# What does this receiver domain ask of a nanobody?

The residue that stands out on this site is a tyrosine near the end of a strand, in the run Phe-Asp-Tyr-Leu-Arg, with both a ring to pack against and a backbone to hydrogen-bond. It belongs to a response regulator receiver domain-containing protein from unclassified Candidatus Kentron. Receiver domains typically act as switches, controlled by phosphorylation of a conserved aspartate.

Target: MNNGERILVVDDDEGIVKEFKRALESEDYQVESAYSGEEAWEKYRQQQPVVVLTDYRMGGMSGIELAERIDKADPFTMVILATAFGDEENAVEAIHRHVFDYLRKPVDIDILIDTVKRAVTRANIYAKGKYAKGKNSSSG

Starting nanobody: QVQLQESGGGLVQAGGSLRLSCAVSGIIFSEAMLYWYRQAPGKQRELVAIIFPSGNAIYADSAKGRFTISRDNTKNTVYLQMDNLKPEDTAVYYCNASYFGVDYWGQGTQVTVSS

Modelled complex:
């Protein structure tokens, strides 16, 4: 049973956001929407979602730039990247360290739900062991 | 203590195959992202492949179609199967684990491909 964890869904395609929001709300998550990386960053700071699901390609701030900002702010927030088939080549070097996992578009709804559930579980474990994030000897 | 130990490197003829292994201890292996990098003499280290905790894999262009990354969570080991090797694949290959924001590196294993 989910505890109503907050998920932020980010995509400049309103139809994709609506579909993902509906699917995740059916699993009792609290889902917020953003339609740009800039909007997503503002909502992230205001709402502190435990998981952010973001499109890779957006005008303005990209999903990778968003993920980098979130990682710097709280490395325990789980970012899931949605990528179009064929975009992996351009994303390979940028995916490193900033994302929990990725979803290949078109996204299977069952895979979406499973991936978010795994991310939420990871985030909840992290929250219980906060100071165990390796800050003492981590490279910056 | 986190330890990564690469093995399986060596000298091989062009067109041959090698399987690299990296045994990982000191972390919850199933939660780690795992990487193979390589560094040829006089070159910068470059990414070869990534495998996520989910088993999703991503490959650099130089590796696509010839190399396969895999993980065995029961043995805490990540593998790189390298097929149809070319002299340009000659490099030191490094295992890397990213675990809750911290990178851990192995010492590397030499792969040499002769014509």
């Amino acid at each position: 049973m989910n505890n109503g964890e907050r998920i932020l869904v980010v995509d400049d395609d309103e139809g994709i956001v609506k579909e993902f929001k509906r699917a995740l709300e059916s699993e009792d998550y609290q889902v917020e929407s953003a339609y740009s990386g800039e909007e997503a960053w503002e909502k992230y700071r205001q709402q502190q979602p435990v998981v952010v699901l973001t499109d890779y390609r957006m005008g303005g701030m990209s999903g990778i730039e968003l993920a980098e900002r979130i990682d710097k702010a709280d490395p325990f927030t789980m970012v899931i990247l949605a990528t179009a088939f064929g975009d992996e080549e351009n994303a390979v070097e940028a995916i490193h360290r900033h994302v929990f996992d990725y979803l290949r578009k078109p996204v299977d709804i069952d895979i979406l739900i499973d991936t978010v559930k795994r991310a939420v579980t990871r985030a909840n474990i992290y929250a219980k062991g906060k100071y165990a994030k390796g800050k003492n000897s981590s490279s910056g | 203590q986190v330890q990564l130990q690469e093995s399986g490197g060596g000298l091989v003829q062009a067109g041959g195959s090698l399987r690299l292994s990296c045994a990982v201890s000191g972390i919850i292996f199933s939660e780690a992202m795992l990487y193979w990098y390589r560094q040829a003499p006089g070159k910068q280290r470059e990414l070869v492949a990534i495998i996520f905790p989910s088993g999703n894999a991503i490959y650099a262009d130089s590796a696509k179609g010839r190399f396969t990354i895999s993980r065995d969570n029961t043995k805490n080991t990540v593998y790189l199967q390298m097929d149809n090797l070319k002299p340009e694949d000659t490099a030191v290959y490094y295992c890397n684990a990213s675990y809750f924001g911290v990178d851990y590196w192995g010492q590397g294993t030499q792969v040499t491909v002769s014509s």

Every structure and every binding outcome below was computed; none was measured. Numbering simply runs along each chain as shown, so it won't match the usual antibody schemes.

The tyrosine is the target's Tyr102. In the starting model, the binder's CDR2 covered this area: Phe52 sat against the target's Ile95, Val99, Phe100, Asp101 and Tyr102, Ser54 and Asn56 hydrogen-bonded to Asp101, and Ile58 nestled by Glu88, Val92 and Tyr102. From CDR1, Glu31 reached Arg122 through its backbone and Tyr35 lay on His96. From CDR3, Phe100 met Arg122 and Tyr126, while Asp103 formed a salt bridge with Arg97.

Each variant below was built on the current lead, meaning the best design up to that point.

## 1. Met33 to Arg, Gly101 to Arg

For this binder, the Met33 to Arg and Gly101 to Arg mutations were predicted to hinder binding strongly, so the starting design stayed the current lead. Met33 (CDR1) had only grazed the target's Val99, and Gly101 (CDR3) had no lasting contact. The variant's pose was too uncertain to read, and the old contacts don't explain so large a drop.

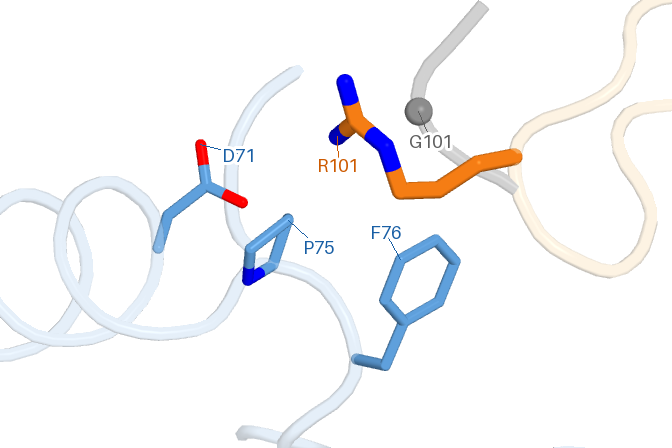
Close-up of Gly101 to Arg near the target's Asp71, Pro75 and Phe76, with the old side chain in gray, the new one in orange and the target's residues in blue. Throughout, dashed lines are the polar contacts of just the one model drawn; a bond that most other predictions lack is treated as absent in the text.

## 2. Glu31 to Gln, Asn56 to Leu, Val102 to Gln

For Glu31 to Gln, Asn56 to Leu and Val102 to Gln together, predicted binding to the target was lower, and the lead didn't change. Asn56 had hydrogen-bonded to the target's Asp101 and rested on Tyr102. Glu31 had held Arg122 through its backbone, and Val102 had only a glancing contact with Lys133. No reliable new contacts came out of the model. One likely factor is that leucine's side chain can't hydrogen-bond as asparagine's can, though the three mutations weren't separated.

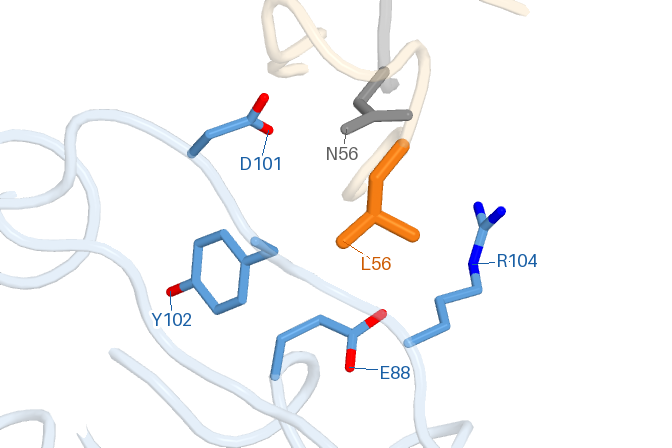
Close-up of Asn56 to Leu, with the target's Glu88, Asp101, Tyr102 and Arg104.

## 3. Ser54 to His, Ile58 to Trp, Tyr59 to Met

Predicted affinity for the target after Ser54 to His, Ile58 to Trp and Tyr59 to Met: reduced, with the lead unchanged. All three positions are in CDR2. Ser54 had hydrogen-bonded to the target's Asp101, Ile58 had filled the space by Glu88, Val92 and Tyr102, and Tyr59 had just reached Val92. The new arrangement couldn't be trusted in detail. My guess is that tryptophan was too bulky for isoleucine's place, but any of the three could have contributed.

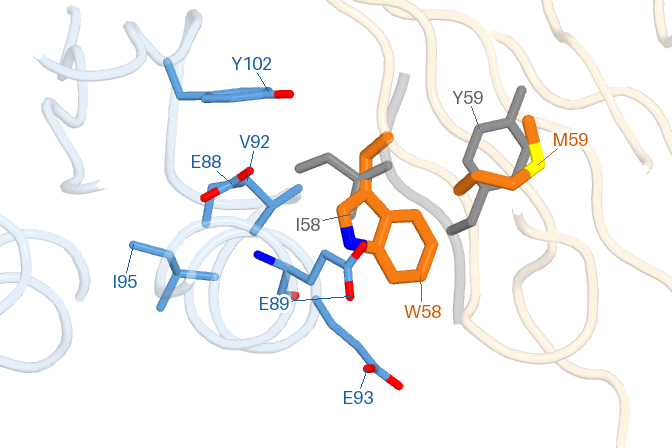
Close-up of Ile58 to Trp and Tyr59 to Met, with the target's Glu88, Val92, Ile95 and Tyr102 among the residues drawn.

## 4. Ser54 to Phe, Asn96 to Glu, Val102 to Ile

Tried Ser54 to Phe, Asn96 to Glu and Val102 to Ile; binding to the target dropped sharply, per model, so nothing was carried forward. Ser54 was the one with a clear job, its hydrogen bond to the target's Asp101. Asn96 had no stable contact, and Val102 only skimmed Lys133. The variant's own contacts were unresolved. Phenylalanine's side chain can't form that hydrogen bond, which may be part of the story.

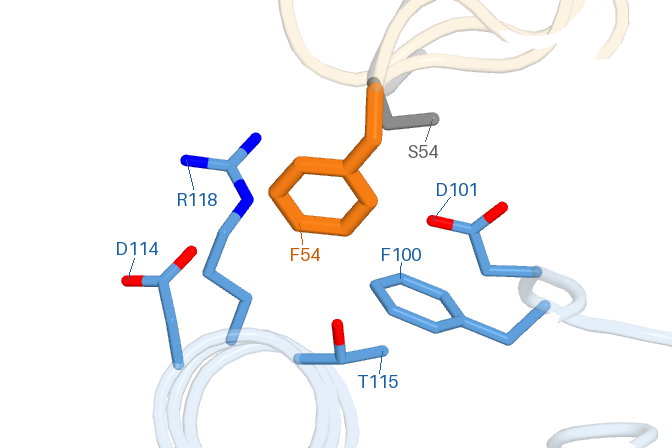
Close-up of Ser54 to Phe, with the target's Phe100, Asp101, Asp114, Thr115 and Arg118.

## 5. Phe52 to Met, Tyr59 to His, Phe100 to Tyr

The way I see it, Phe52 to Met, Tyr59 to His and Phe100 to Tyr made up a predicted loss for binding, and the lead stood. Phe52 (CDR2) had the broadest contact in the interface, running from the target's Ile95 to Tyr102. The binder's Phe100 (CDR3) had packed against Arg122 and Tyr126, and Tyr59 had lightly met Val92. The replacement contacts weren't dependable. Losing the aromatic ring at 52 probably cost something, but the trial can't assign shares.

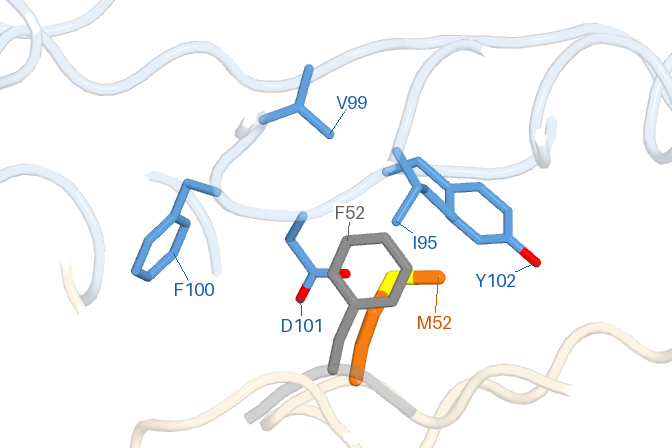
Close-up of Phe52 to Met, with the target's Ile95, Val99, Phe100, Asp101 and Tyr102.

## 6. Glu31 to Trp, Pro53 to Phe

For this binder, Glu31 to Trp plus Pro53 to Phe was predicted to hinder binding, and the starting design remained the lead. Glu31 had used its backbone to hydrogen-bond to the target's Arg122. Pro53 (CDR2) had made only slight contact with Phe100 and Arg122. What the two new aromatics touched couldn't be established. Tryptophan removes a negative charge beside the positive Arg122, a plausible penalty.

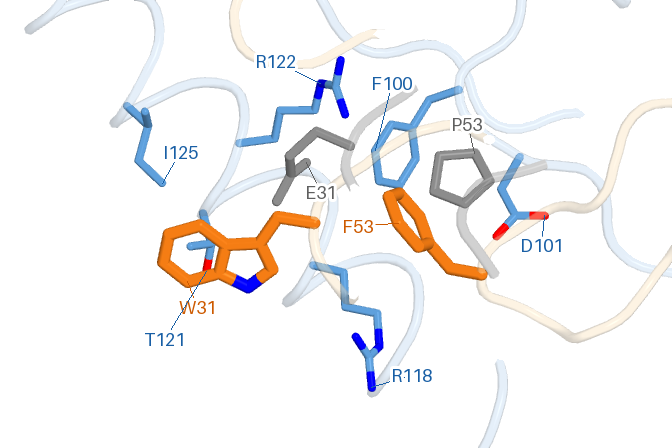
Close-up of Glu31 to Trp and Pro53 to Phe, with the target's Phe100, Asp101, Arg118 and Arg122 among the residues drawn.

## 7. Glu31 to Asp, Tyr35 to Lys, Ile58 to Tyr

For Glu31 to Asp, Tyr35 to Lys and Ile58 to Tyr, predicted binding to the target was much lower, so the lead was kept. Tyr35 had lain against the target's His96, and Ile58 against Glu88, Val92 and Tyr102. Glu31's backbone had held Arg122, and aspartate kept the negative charge there. The model gave no firm new contacts. Lysine at 35 swaps an aromatic surface for a charged chain, which may have suited His96 poorly.

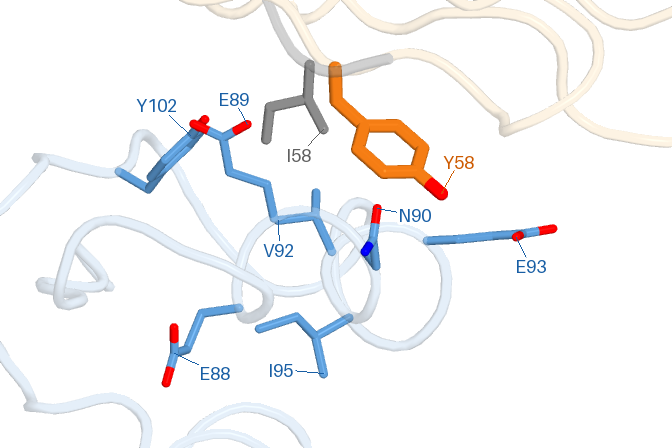
Close-up of Ile58 to Tyr, with the target's Glu88, Glu89, Val92, Ile95 and Tyr102 among the residues drawn.

## 8. Ser54 to Leu, Asp103 to Phe

Predicted affinity for the target after Ser54 to Leu and Asp103 to Phe: greatly reduced, with no change of lead. Two polar contacts were at stake, Ser54's hydrogen bond to the target's Asp101 and Asp103's salt bridge with Arg97. The resulting pose was unclear. Neither new side chain can make the polar contact of the one it replaced, a reasonable explanation for the pair but not for either alone.

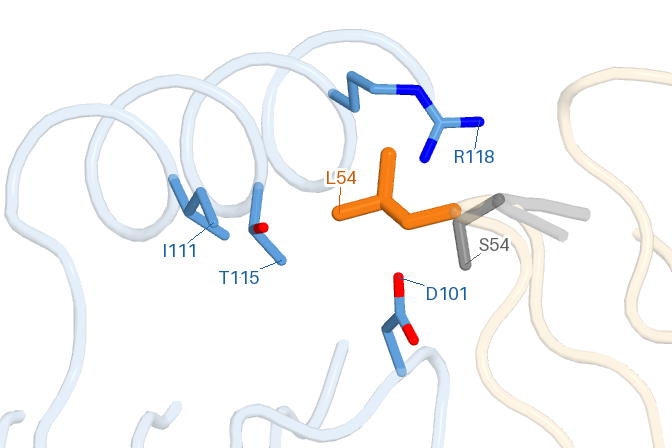
Close-up of Ser54 to Leu, with the target's Asp101, Ile111, Thr115 and Arg118.

## 9. Glu31 to Gln, Phe52 to Val, Ser98 to Thr

Tried Glu31 to Gln, Phe52 to Val and Ser98 to Thr; binding to the target fell a long way, per model, and the lead held. Phe52 had again been the main contact, spanning the target's Ile95 to Tyr102. Glu31 had reached Arg122 by its backbone, and Ser98 had merely neared Arg97. No settled picture of the new contacts emerged. Valine is smaller and has no ring, so it likely covered less of that surface.

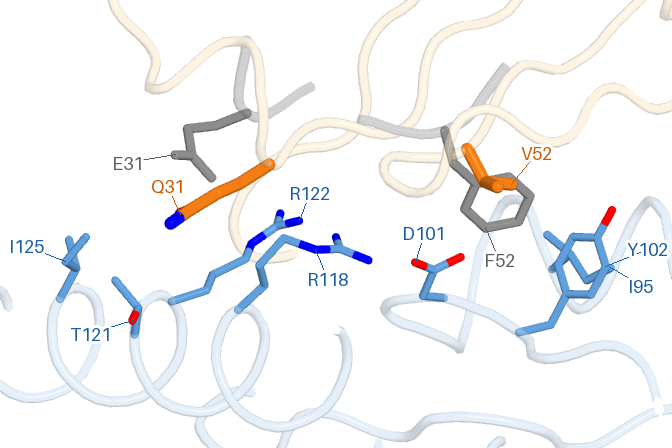
Close-up of Phe52 to Val and Glu31 to Gln, with the target's Ile95, Asp101, Tyr102, Arg118 and Arg122 among the residues drawn.

## 10. Tyr35 to Thr, Pro53 to Met

The way I see it, Tyr35 to Thr with Pro53 to Met was a large predicted gain for binding, and both mutations went into the new current lead. Thr35 still sat against the target's His96 and added a hydrogen bond to it. Met53 settled against Phe100, Asp101 and Arg118, where proline had made little contact. Glu31 also gained a salt bridge with Arg118, while Asp103 lost its own with Arg97. Methionine's longer, nonpolar side chain probably helped it reach more surface, though the two mutations came together.

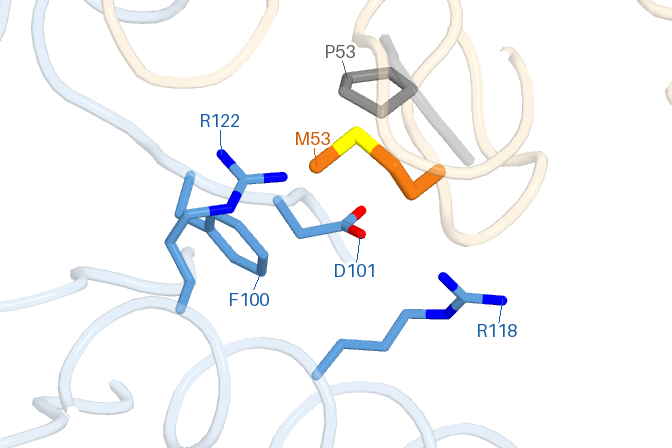
Close-up of Pro53 to Met, with the target's Phe100, Asp101, Arg118 and Arg122.

## 11. Ile58 to Asn, Gly101 to Asp

For this binder, Ile58 to Asn and Gly101 to Asp were predicted to hinder binding badly, so the Thr35/Met53 design stayed in front. In that lead, Ile58 touched the target's Glu88, Val92, Ile95 and Tyr102. Gly101 now had backbone hydrogen bonds to Tyr126 and Gly134. The variant's contacts couldn't be pinned down. Asparagine is a polar replacement facing the nonpolar Val92 and Ile95, a likely mismatch.

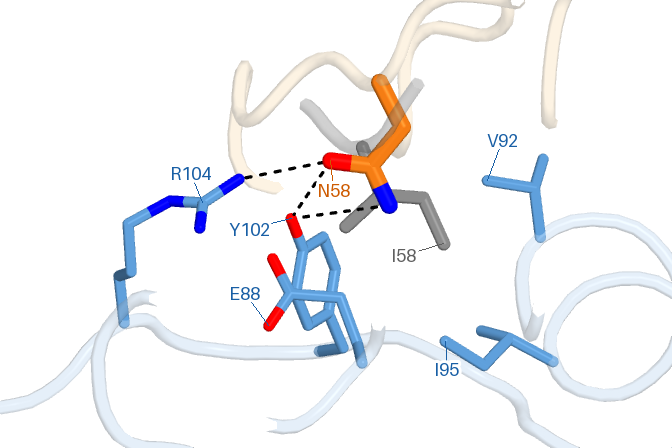
Close-up of Ile58 to Asn, with the target's Glu88, Val92, Ile95, Tyr102 and Arg104.

## 12. Ser54 to Lys, Tyr104 to Glu

For Ser54 to Lys and Tyr104 to Glu, predicted binding to the target was far lower, and the lead was untouched. Ser54 had hydrogen-bonded to the target's Asp101 through both backbone and side chain, and its side chain also reached Tyr102's backbone. Tyr104 had no steady contact. The new pose was uncertain. Lysine's positive charge might have been expected to suit Asp101, so charge doesn't explain the result.

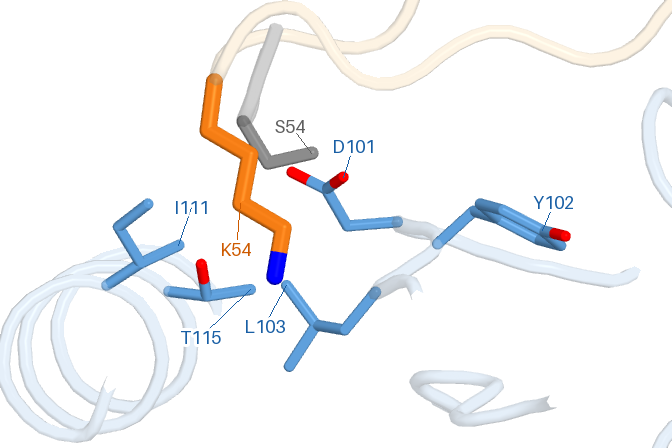
Close-up of Ser54 to Lys, with the variant laid onto the earlier design's pose and the target's Asp101, Tyr102, Leu103, Ile111 and Thr115 drawn.

## 13. Ile58 to Thr, Tyr59 to Asn, Tyr104 to Phe

Predicted affinity for the target after Ile58 to Thr, Tyr59 to Asn and Tyr104 to Phe: heavily reduced, leaving the lead as it was. This time the contacts were readable. Thr58 kept the target's Glu88 and Val92 and hydrogen-bonded to Tyr102, but lost Ile95. Asn59 made only marginal contact, and Phe104 made none that lasted. The binder also shifted, losing Glu31's salt bridge with Arg118 and two of Ser54's hydrogen bonds. Threonine's smaller nonpolar surface may have contributed.

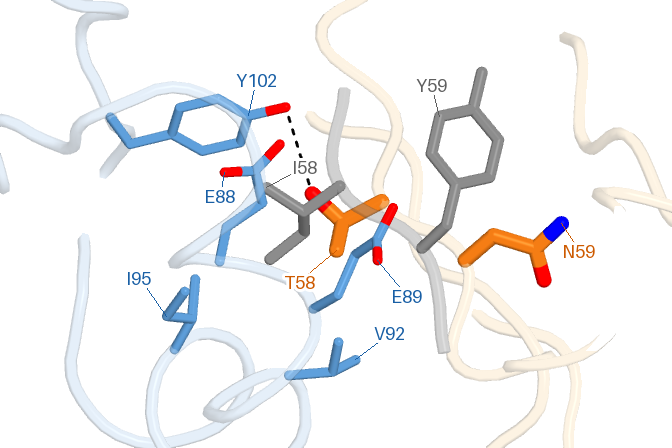
Close-up of Ile58 to Thr and Tyr59 to Asn, with the target's Glu88, Glu89, Val92, Ile95 and Tyr102.

## 14. Met33 to Arg, Thr35 to Tyr, Gly101 to Arg

Tried Met33 to Arg, Thr35 to Tyr and Gly101 to Arg; binding to the target rose, per model, and all three joined Met53 in the new lead. Arg33's side chain hydrogen-bonded to the backbone of the target's His96, Val99 and Phe100. Tyr35 kept both kinds of contact with His96. Arg101 lay against Phe76 and Tyr126, with hydrogen bonds to Tyr126 and Pro75's backbone. Leu47 lost its contacts with Val92, Glu93 and His96. Arginine's long, polar side chains plausibly account for the added hydrogen bonds.

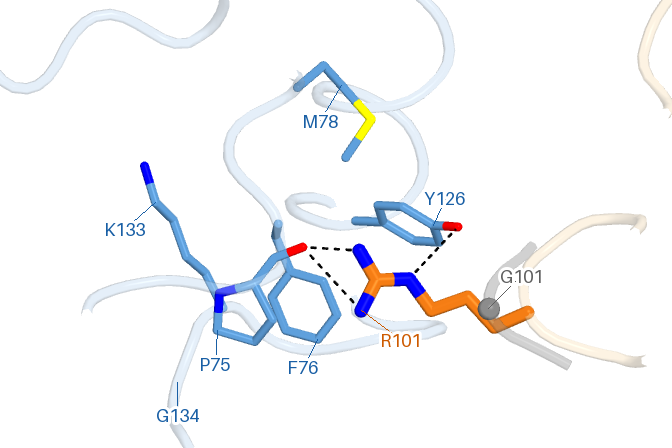
Close-up of Gly101 to Arg, with the target's Pro75, Phe76, Tyr126, Lys133 and Gly134 among the residues drawn.

## 15. Met53 to Tyr, Asn56 to Asp, Ile58 to Tyr

The way I see it, Met53 to Tyr, Asn56 to Asp and Ile58 to Tyr were a severe predicted loss for binding, and the lead survived. Met53 had covered the target's Phe100, Asp101 and Arg118. Asn56 had hydrogen-bonded to Tyr102's backbone and rested on Tyr102 and Leu103, while Ile58 had filled its usual place. The new contacts were not resolved. Aspartate at 56 puts a negative charge near the target's Asp101, a possible source of repulsion.

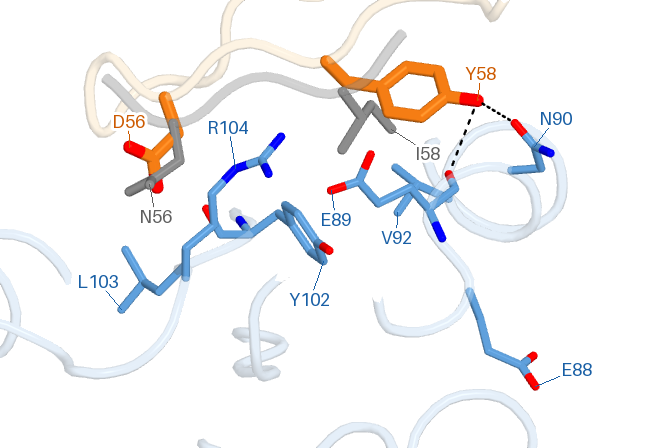
Close-up of Ile58 to Tyr and Asn56 to Asp, with the target's Glu88, Val92, Tyr102, Leu103 and Arg104 among the residues drawn.

## 16. Phe52 to Tyr, Ala57 to Ser, Ile58 to Leu

For this binder, Phe52 to Tyr, Ala57 to Ser and Ile58 to Leu were predicted to hinder binding greatly, and the lead was retained. Tyr52 and Leu58 kept most of their predecessors' contacts, but both lost the target's Ile95. Ser57 lost the backbone hydrogen bond to Arg104. Lys64 and Arg101 gained salt bridges with Glu89 and Asp71, evidently without making up the difference. Less nonpolar contact at Ile95 is a likely part of the cause.

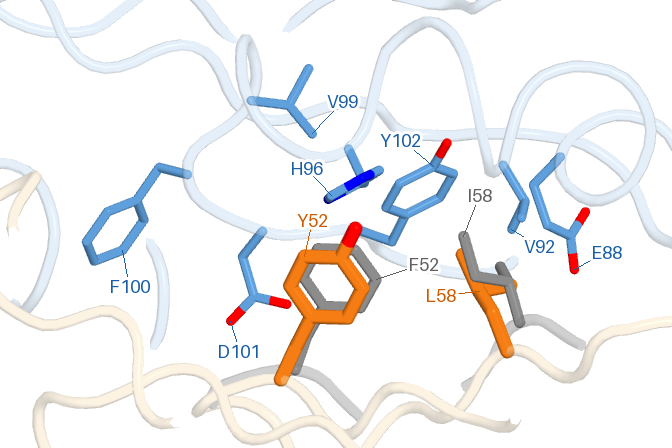
Close-up of Phe52 to Tyr and Ile58 to Leu, with the target's Glu88, Val92, Phe100, Asp101 and Tyr102 among the residues drawn.

## The best design, and what this target wants

The overall best was the lead from variant 14. It differs from the start by Arg33, Met53 and Arg101, and its predicted binding is far stronger.

Final nanobody: QVQLQESGGGLVQAGGSLRLSCAVSGIIFSEARLYWYRQAPGKQRELVAIIFMSGNAIYADSAKGRFTISRDNTKNTVYLQMDNLKPEDTAVYYCNASYFRVDYWGQGTQVTVSS

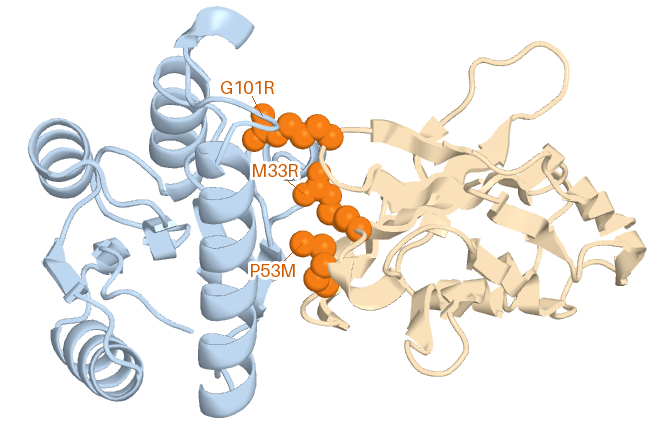
The whole final complex, with the target in pale blue, the binder in pale orange and the side chains that differ from the start as orange spheres.

The predictions favor a CDR2 that covers the target's Ile95 to Leu103. They favor phenylalanine at 52, since methionine, valine and tyrosine all came in variants that fell. They favor isoleucine at 58, a mid-sized nonpolar residue, over larger, smaller or more polar choices. Small, polar Ser54 and neutral Asn56 also look worth keeping. These positions were always changed in company, so the blame is shared.

Position 53 gives the cleanest lesson. The two arginines fell badly alongside Pro53, yet the final design is that same variant with Met53 instead. The predictions therefore favor a flexible nonpolar side chain here, and they favor Arg33 and Arg101 only once it is in place. Phenylalanine and tyrosine at 53 came in losing combinations.

In CDR1, the predictions favor Glu31 near the target's Arg118 and Arg122, and a residue at 35 that can both pack against and hydrogen-bond to His96. Tyrosine and threonine each did so, while lysine appeared only in a variant that fell. In CDR3, the binder's Phe100 is worth keeping against Arg122 and Tyr126, though its one replacement was never tested alone. The salt bridge from Asp103 looks less essential, because predicted binding improved even as it disappeared.